Design review of a minibinder against a Peniophora thioesterase domain-containing protein

The target was a thioesterase domain-containing protein from an unclassified Peniophora, possibly a single domain of the full protein.

Target sequence: MSDDSEEPDVPLPPGYAPLEAKERVARLLSIIWYGNDQGFALPVAKRISVTDVTIEEKKDAPGKTETTLVCELDVQKDMVNAYDSLHGGASAYLVDVCSSLALAAAGKLNSVSQALNVVYHAPAPLGSHLRIMNWTITVGSRVMSTRTEIWDATGGRLVATGIHIKMEPSAAKL

Starting binder sequence: SKLERVYEQAKKELLSVEEFFRIIDEEARRIIENGGSKEETLRLAYKLKLKYYVWHHKKNKTPVI

This is the structural model for those sequences.
Amino acid sequence: MSDDSEEPDVPLPPGYAPLEAKERVARLLSIIWYGNDQGFALPVAKRISVTDVTIEEKKDAPGKTETTLVCELDVQKDMVNAYDSLHGGASAYLVDVCSSLALAAAGKLNSVSQALNVVYHAPAPLGSHLRIMNWTITVGSRVMSTRTEIWDATGGRLVATGIHIKMEPSAAKL
Amino acid sequence: SKLERVYEQAKKELLSVEEFFRIIDEEARRIIENGGSKEETLRLAYKLKLKYYVWHHKKNKTPVI
Repeated sequence: MSDDSEEPDVPLPPGYAPLEAKERVARLLSIIWYGNDQGFALPVAKRISVTDVTIEEKKDAPGKTETTLVCELDVQKDMVNAYDSLHGGASAYLVDVCSSLALAAAGKLNSVSQALNVVYHAPAPLGSHLRIMNWTITVGSRVMSTRTEIWDATGGRLVATGIHIKMEPSAAKL
Repeated sequence: SKLERVYEQAKKELLSVEEFFRIIDEEARRIIENGGSKEETLRLAYKLKLKYYVWHHKKNKTPVI
């Protein structure tokens, strides 16, 4: 019997970050893309491209680092509302997933959401190219926070902003 | 290939992700030192690491019932 099992194919993200950080991003992506074939919004998730991951010292806080991670994808029909604009729920999903990739780069591969706050600033029509920028705010032992901006790169407009608070999961998950 | 045999054995032994990554990296190093292609060996090792990571995750998930 031939094995038709799906082999994970996850590109290593580019950017100014240690190889281990890029590999953690790839590992989380592999779970998102291949870990559950009935996963929530899987077709949307599989179109996410990580186009940069950067870890560098904060300008205004020497000795502290900030992880920046950029995701890109186009708005397609499986993520629009009745008016053919990016669905607010899809925006929230993108904040959730993409900010989690930034935490993976920063060393937190497993975490559970405690709060997801999204503010909607402008519509993004079907066919728009999205640029989703994520920054770590705090990366503590038990609590992590990030901020996200979703931009319509085609129209040059800020679509949504997000704050995501995550917590260390139980030890049994490890 | 030797890397694929390491992968299959690690699955049988139910090695942790950390243990498998260490062993696969060691075997990749040996293959390269013995004249194997660096690019091809590292590419295969990377693919097997991701494959093992996904498999290990699925193996350890709580069943749905």

All structures and outcomes described here were computational predictions for the binding interface, not measurements.

The first substitution in the binder, K12E, was predicted to be neutral for binding. Neither lysine nor glutamate at this helix 1 position made steady contact with the target, which probably explains why reversing the charge mattered so little. The starting design remained the incumbent, the best design so far and the basis for the next variant.

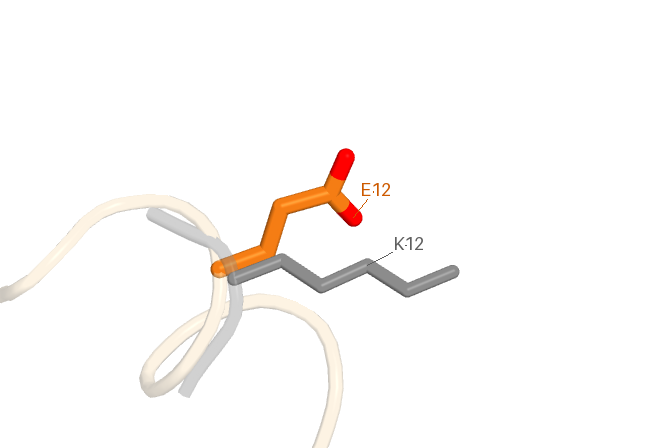
Close-up of K12E, with the old side chain in gray and the new one in orange; target residues, blue in these close-ups, are too distant to appear here. The close-ups each come from a single predicted structure, whose polar contacts are dashed; a bond that most other predictions lack is treated as absent in the text.

In the L50Y variant, predicted recognition of the target was far poorer. Leu50, in binder helix 3, had nestled against the target's Val10, Ala26 and Arg27. With tyrosine there, the binder could not be placed reliably, suggesting that the site could not accommodate a large, rigid ring.

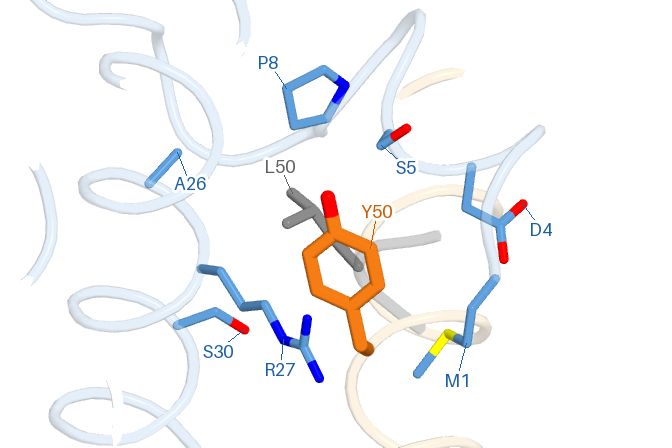
L50Y, with target residues including Pro8, Ala26, Arg27 and Ser30.

In the presence of Y46L and K58H, both in helix 3, modelled binding appeared greatly diminished. Tyr46 had hydrogen-bonded to the backbone of target Val10 and rested against Leu12 and Ala26; leucine kept only Leu12. His58 preserved the lysine's hydrogen bond to the target's Tyr34 backbone and its contact with Gly35, adding a bond to the Gly35 backbone. The binder shifted, and its Lys49 formed a salt bridge with target Glu23. The losses at position 46 were a plausible cause, but neither substitution was isolated.

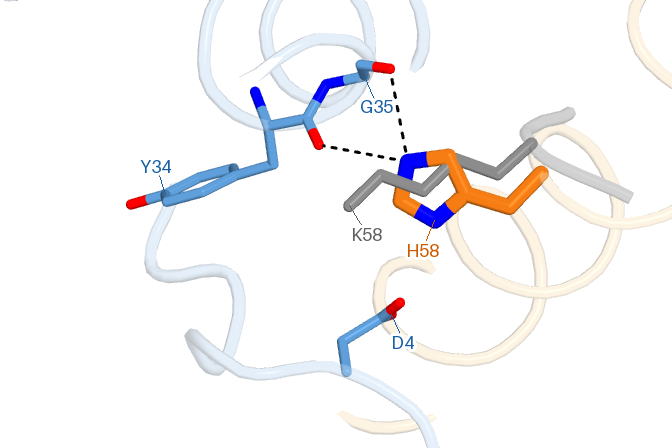
K58H, with target Asp4, Tyr34 and Gly35.

As a result of Y46M and Y53F, predicted affinity fell. Met46 touched target Leu12 and Glu23 but gave up Ala26 and the Val10 hydrogen bond. Phe53, further along helix 3, lay against target Arg27 and Ile31 as the tyrosine had. The bridge from binder Lys49 to target Glu23 appeared again, without rescuing the pair.

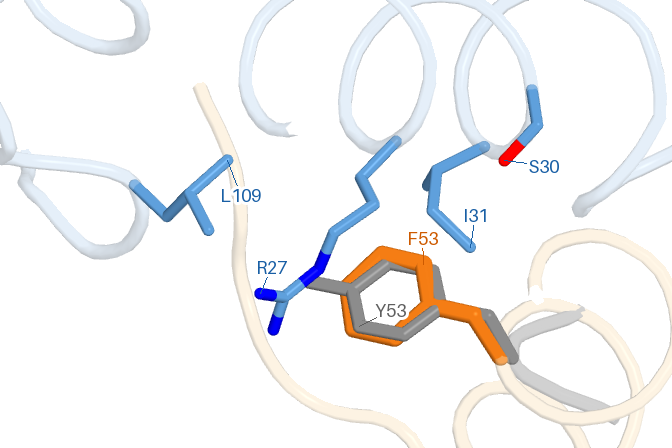
Y53F, with target Arg27, Ser30, Ile31 and Leu109.

V64I was neutral for computed binding. Val64, in the binder's terminal loop, had no steady partner, whereas isoleucine reached target Ile31, and binder Lys11 gained a salt bridge with target Asp4. These additions brought no clear benefit, and the substitution was not kept.

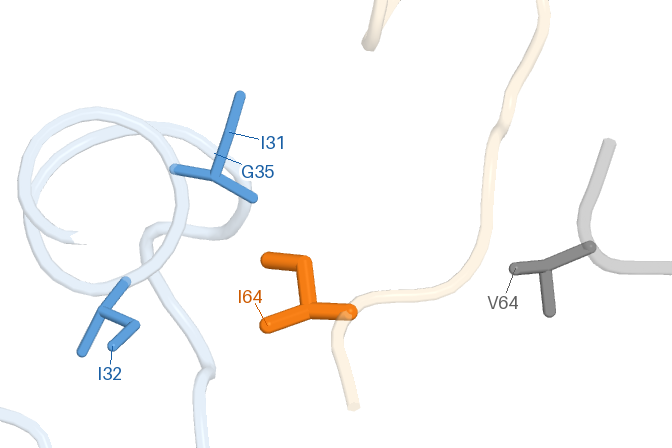
V64I, with the old binder laid onto the new pose beside target Ile31, Ile32 and Gly35.

In the variant combining L50Q and H57L, predicted recognition was much poorer. Glutamine put a polar amide where leucine had met target Val10, Ala26 and Arg27, while Leu57 replaced a helix 3 histidine that had leaned on target Ile31. No dependable arrangement of the complex emerged, and either change could have been responsible.

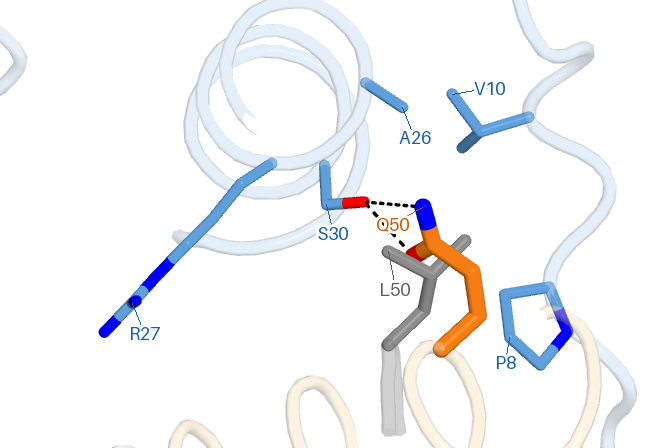
L50Q, with target Pro8, Val10, Ala26, Arg27 and Ser30.

With L50F, modelled binding appeared sharply diminished. Leucine's fit against target Val10, Ala26 and Arg27 again gave way to an uncertain placement of the binder. Since phenylalanine is hydrophobic and lacks tyrosine's hydroxyl, the problem shared by the aromatics was probably their size and shape.

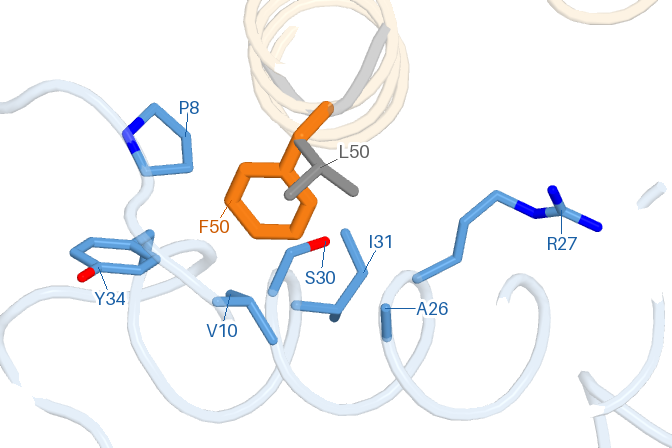
L50F laid onto the earlier design's pose, with target residues including Val10, Ala26 and Arg27.

As a result of Y46V and L50Y, a great deal of predicted affinity was lost. The pair replaced neighbors on helix 3 that had both engaged target Val10 and Ala26, and the binder found no trustworthy position. L50Y had done this alone, so the variant said little about Val46.

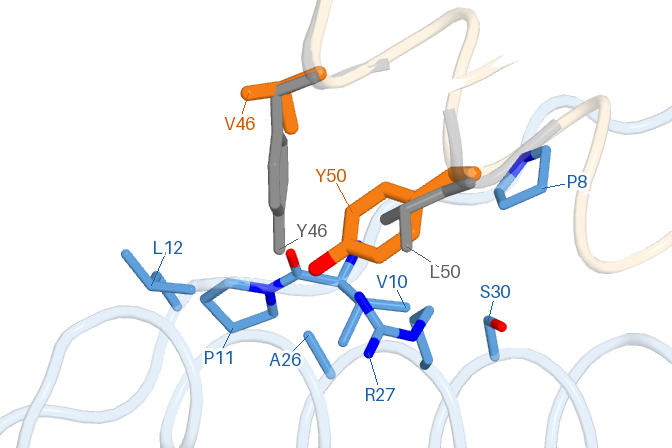
Y46V and L50Y laid onto the earlier design's pose, with target residues including Val10, Leu12, Ala26 and Arg27.

Y53D was predicted to be unfavorable for binding. Aspartate traded the tyrosine's packing against target Arg27 and Ile31 for a salt bridge with Arg27. Pairing the charges apparently did not repay the loss of nonpolar cover over Ile31 and the arginine's side chain.

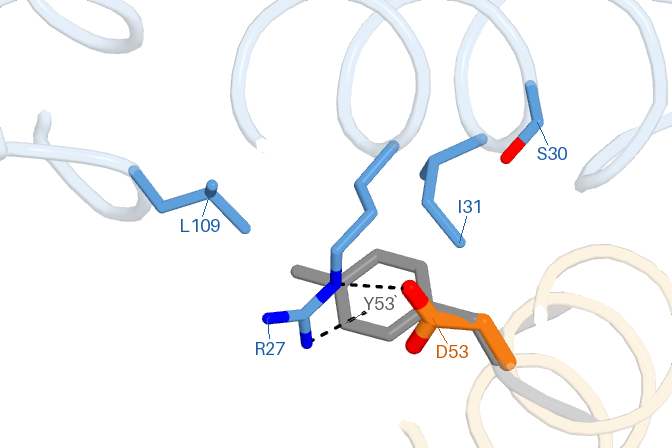
Y53D, with target Arg27, Ser30, Ile31 and Leu109.

In the F21E variant, computed recognition was poorer. Phe21, in binder helix 2, had lain against target Arg27, and glutamate formed a salt bridge with it instead. Arginine offers a flat guanidinium group and a hydrocarbon stem as well as a charge, and an aromatic ring seemed to make better use of them here.

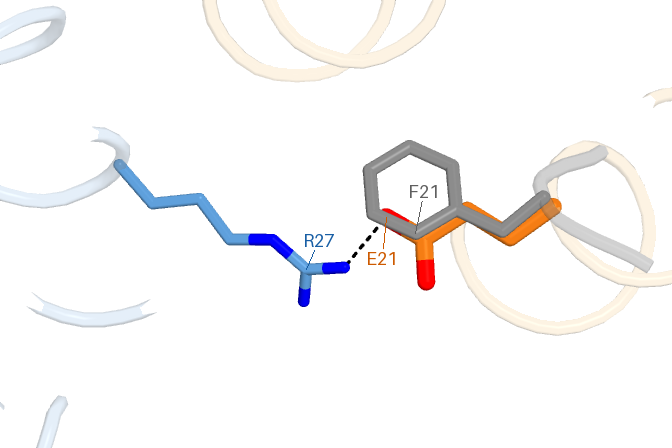
F21E, with target Arg27.

With F21E and Y53I together, modelled binding appeared diminished. Glu21 again bridged to target Arg27, Ile53 retained the tyrosine's contacts with Arg27 and Ile31, and binder Leu50 lost touch with Arg27. Because F21E had been unfavorable alone, this result did not count clearly against isoleucine.

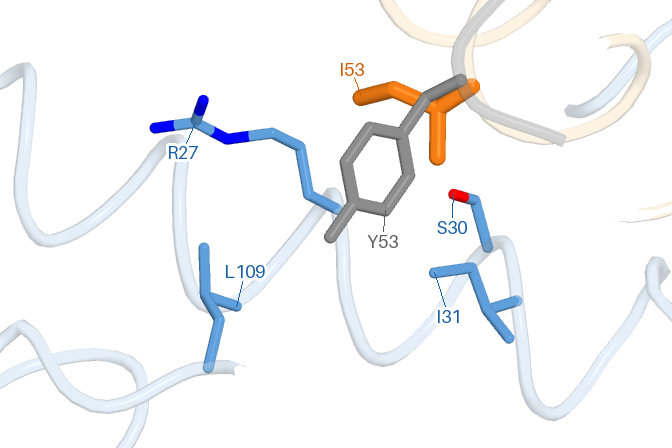
Y53I, with target Arg27, Ser30, Ile31 and Leu109.

As a result of H57Y, predicted affinity was gained. Histidine had contacted target Ile31, and tyrosine kept that contact while extending to Gly35. Glycine has no side chain, so it probably left an open patch of helix that the larger ring could cover. This variant became the incumbent, and subsequent variants carried Tyr57.

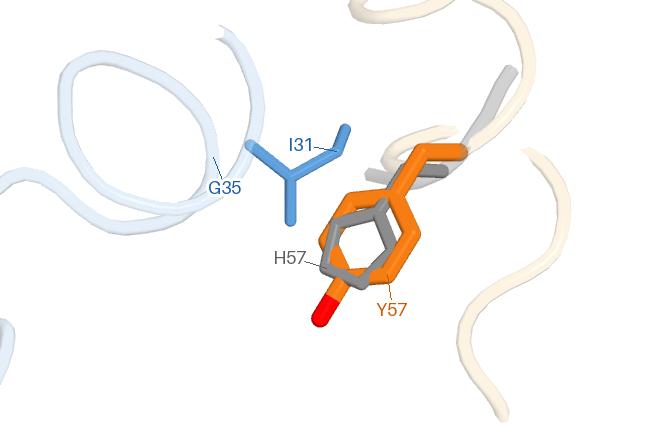
H57Y, with target Ile31 and Gly35.

Y53D combined with T62E was strongly unfavorable for predicted binding. Asp53 once more exchanged packing against target Arg27 and Ile31 for a salt bridge with Arg27. Position 62, in the binder's terminal loop, had no steady partner before or after. The contacts did not explain why the loss was larger than with Y53D alone, and the incumbent had also changed in between.

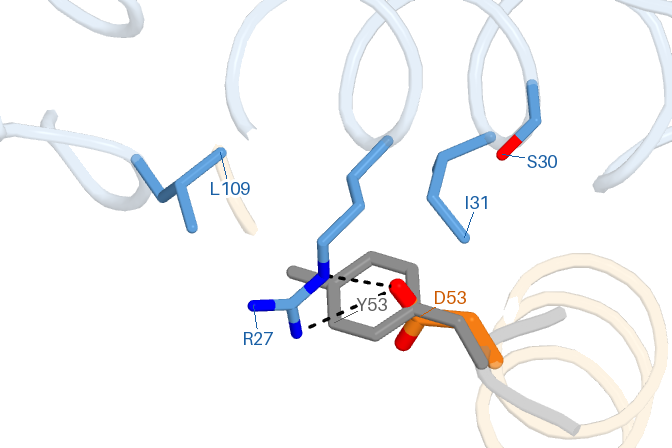
Y53D from the variant also carrying T62E, with target Arg27, Ser30, Ile31 and Leu109.

In the variant with K59I and V64I, modelled recognition was essentially intact. Position 59, in helix 3, stayed out of steady contact as either residue. Ile64 only grazed target Val112, a different partner from its earlier one, hinting that the tail had no fixed resting place. Neither substitution was kept.

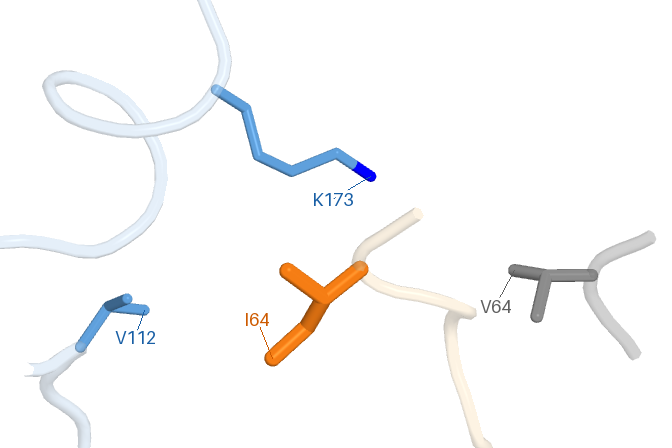
V64I, with the old binder laid onto the new pose beside target Val112 and Lys173.

In the presence of Y53V and T62D, computed binding appeared enhanced. Valine maintained the tyrosine's contacts with target Arg27 and Ile31, while Asp62, like the threonine, had no steady partner. The binder shifted so that, on helix 2, Val17 met target Arg27 and Glu18 formed a salt bridge with it. Binder Leu50 lost its Arg27 contact, and binder Asp25 came close to the similarly charged target Glu23. A smaller nonpolar residue at 53 may have let helix 2 approach, although the contributions of the substitutions could not be separated. Both joined Tyr57 in the new incumbent.

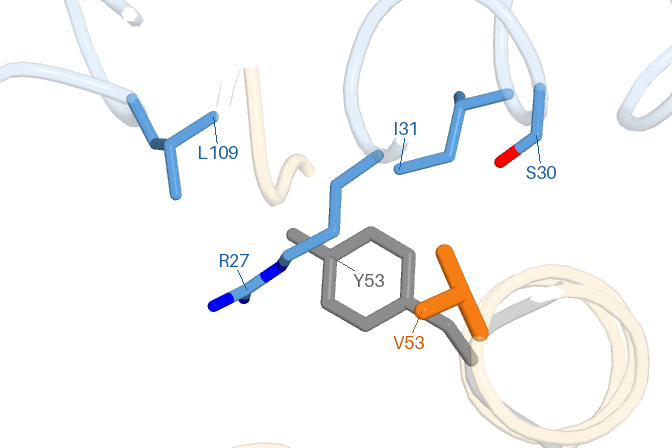
Y53V, with target Arg27, Ser30, Ile31 and Leu109.

As a result of V54Y, predicted affinity dropped steeply. Val54, in helix 3, had fitted among target Pro8, Ser30 and Tyr34; tyrosine kept Pro8 and Tyr34 but not Ser30. Binder Leu50 also lost target Ala26, and binder Lys58 lost both its hydrogen bond to Tyr34 and its contact with Gly35. Losses on either side of the substitution suggested that the ring had propped the helix away from the target.

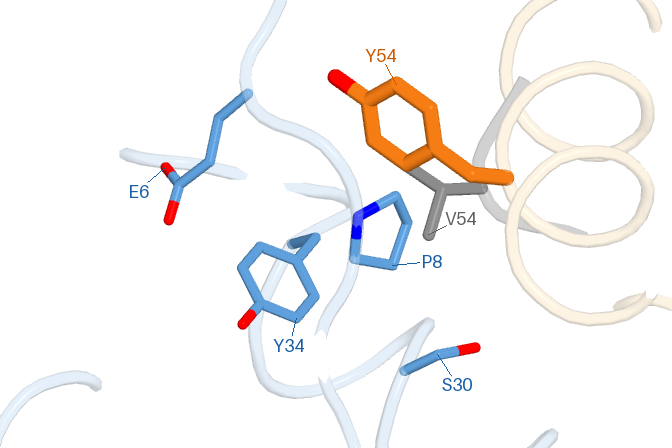
V54Y, with target Glu6, Pro8, Ser30 and Tyr34.

F21H together with K51Q was predicted to be highly unfavorable for binding. His21 did not sustain the phenylalanine's contact with target Arg27. Gln51, in helix 3, still touched target Pro8 but, being uncharged, lost the lysine's salt bridge with Glu7. Binder Lys49 no longer lay against target Glu23, and any relief from binder Asp25 leaving that glutamate did not compensate. Either substitution, or both, could have caused the decline.

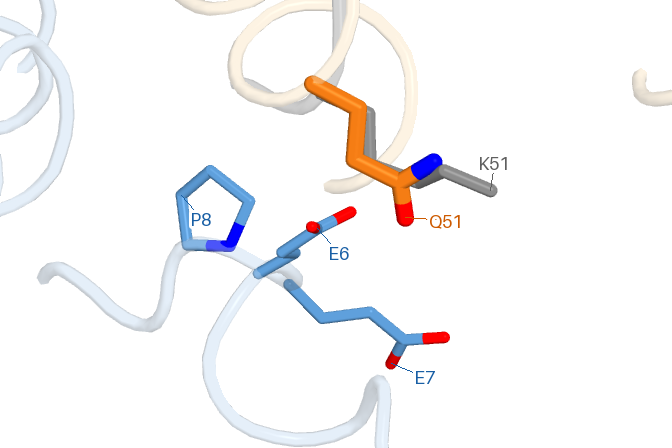
K51Q, with target Glu6, Glu7 and Pro8.

In the variant carrying K58Y and I65F, computed recognition was far poorer. Tyr58 kept the hydrogen bond to the target's Tyr34 backbone and the contact with Gly35, and also reached Met1. At the binder's last position, phenylalanine met target Leu174, where isoleucine had lacked a steady partner. These contacts did not account for the result, though the new ones involved the target's chain ends, which are often mobile.

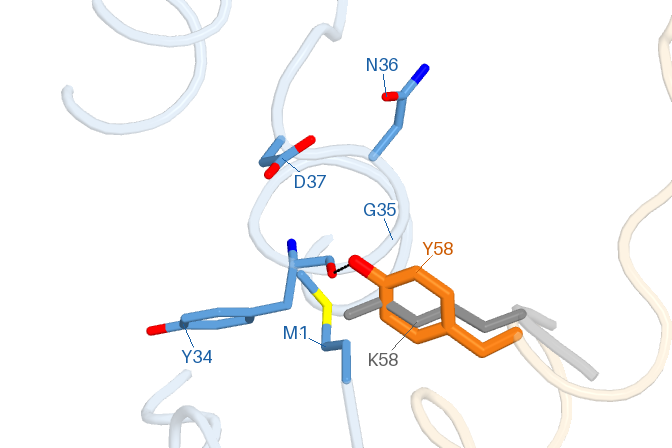
K58Y, with target Met1, Tyr34, Gly35, Asn36 and Asp37.

With Y46F, modelled binding appeared diminished. Phenylalanine preserved the ring's contacts with target Leu12 and Ala26 but could not hydrogen-bond to the Val10 backbone. Only the hydroxyl had been removed, making this the clearest evidence that the bond contributed, and consistent with the earlier losses in variants with leucine or methionine here. The incumbent kept Tyr46.

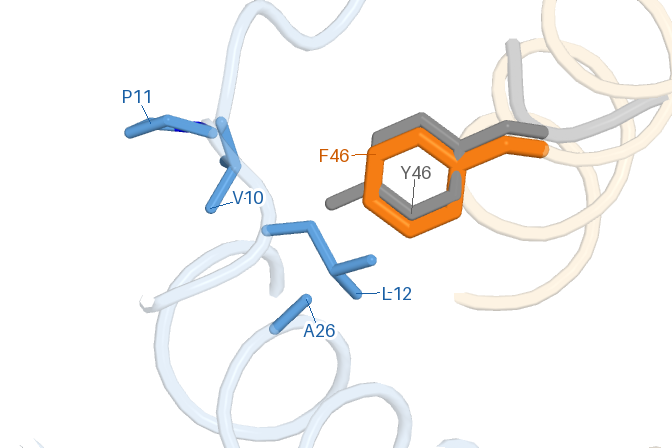
Y46F, with target Val10, Pro11, Leu12 and Ala26.

The best design overall carried Y53V, H57Y and T62D. It was predicted to bind far better than the starting design, and its interface was modelled with confidence.

Final binder sequence: SKLERVYEQAKKELLSVEEFFRIIDEEARRIIENGGSKEETLRLAYKLKLKYVVWHYKKNKDPVI

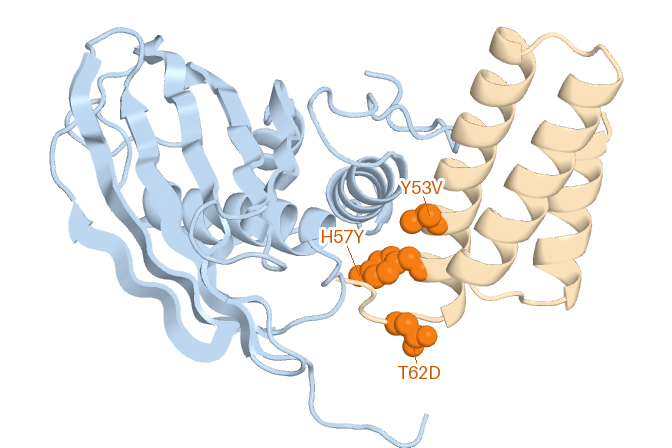
The whole final complex, with the target in pale blue, the binder in pale orange and the side chains that differ from the start as orange spheres.

For this target, the predictions favored a binder whose helix 3 lay against both the target's loop from Glu7 to Leu12 and its helical surface from Glu23 to Gly35. The middle of that face called for compact nonpolar residues: binder Leu50 against target Pro8, Val10 and Ala26, and binder Val54 against target Pro8, Ser30 and Tyr34. Tyrosines suited the flanks, with binder Tyr46 hydrogen-bonding to the target's Val10 backbone and binder Tyr57 covering target Ile31 and Gly35.

Around target Arg27, the predictions favored nonpolar cover from binder Phe21 and position 53, where valine did best, though only tested alongside T62D. The salt bridge from binder Glu18 in the best design supplemented that cover. Binder Lys49, Lys51 and Lys58 engaged target Glu23, Glu7 and the Tyr34 backbone, respectively, and seemed worth retaining, although none was tested alone. The proximity of binder Asp25 to target Glu23 remained an untested liability.

The predictions argued against aromatic rings at binder position 50, tyrosine at 54, removal of the hydroxyl at 46, and exchanging the packing at 21 or 53 for an acidic side chain. New contacts from the binder's tail brought no evident gain, so the favored course was to preserve the close fit of helix 3 and the nonpolar cover over target Arg27 and Ile31.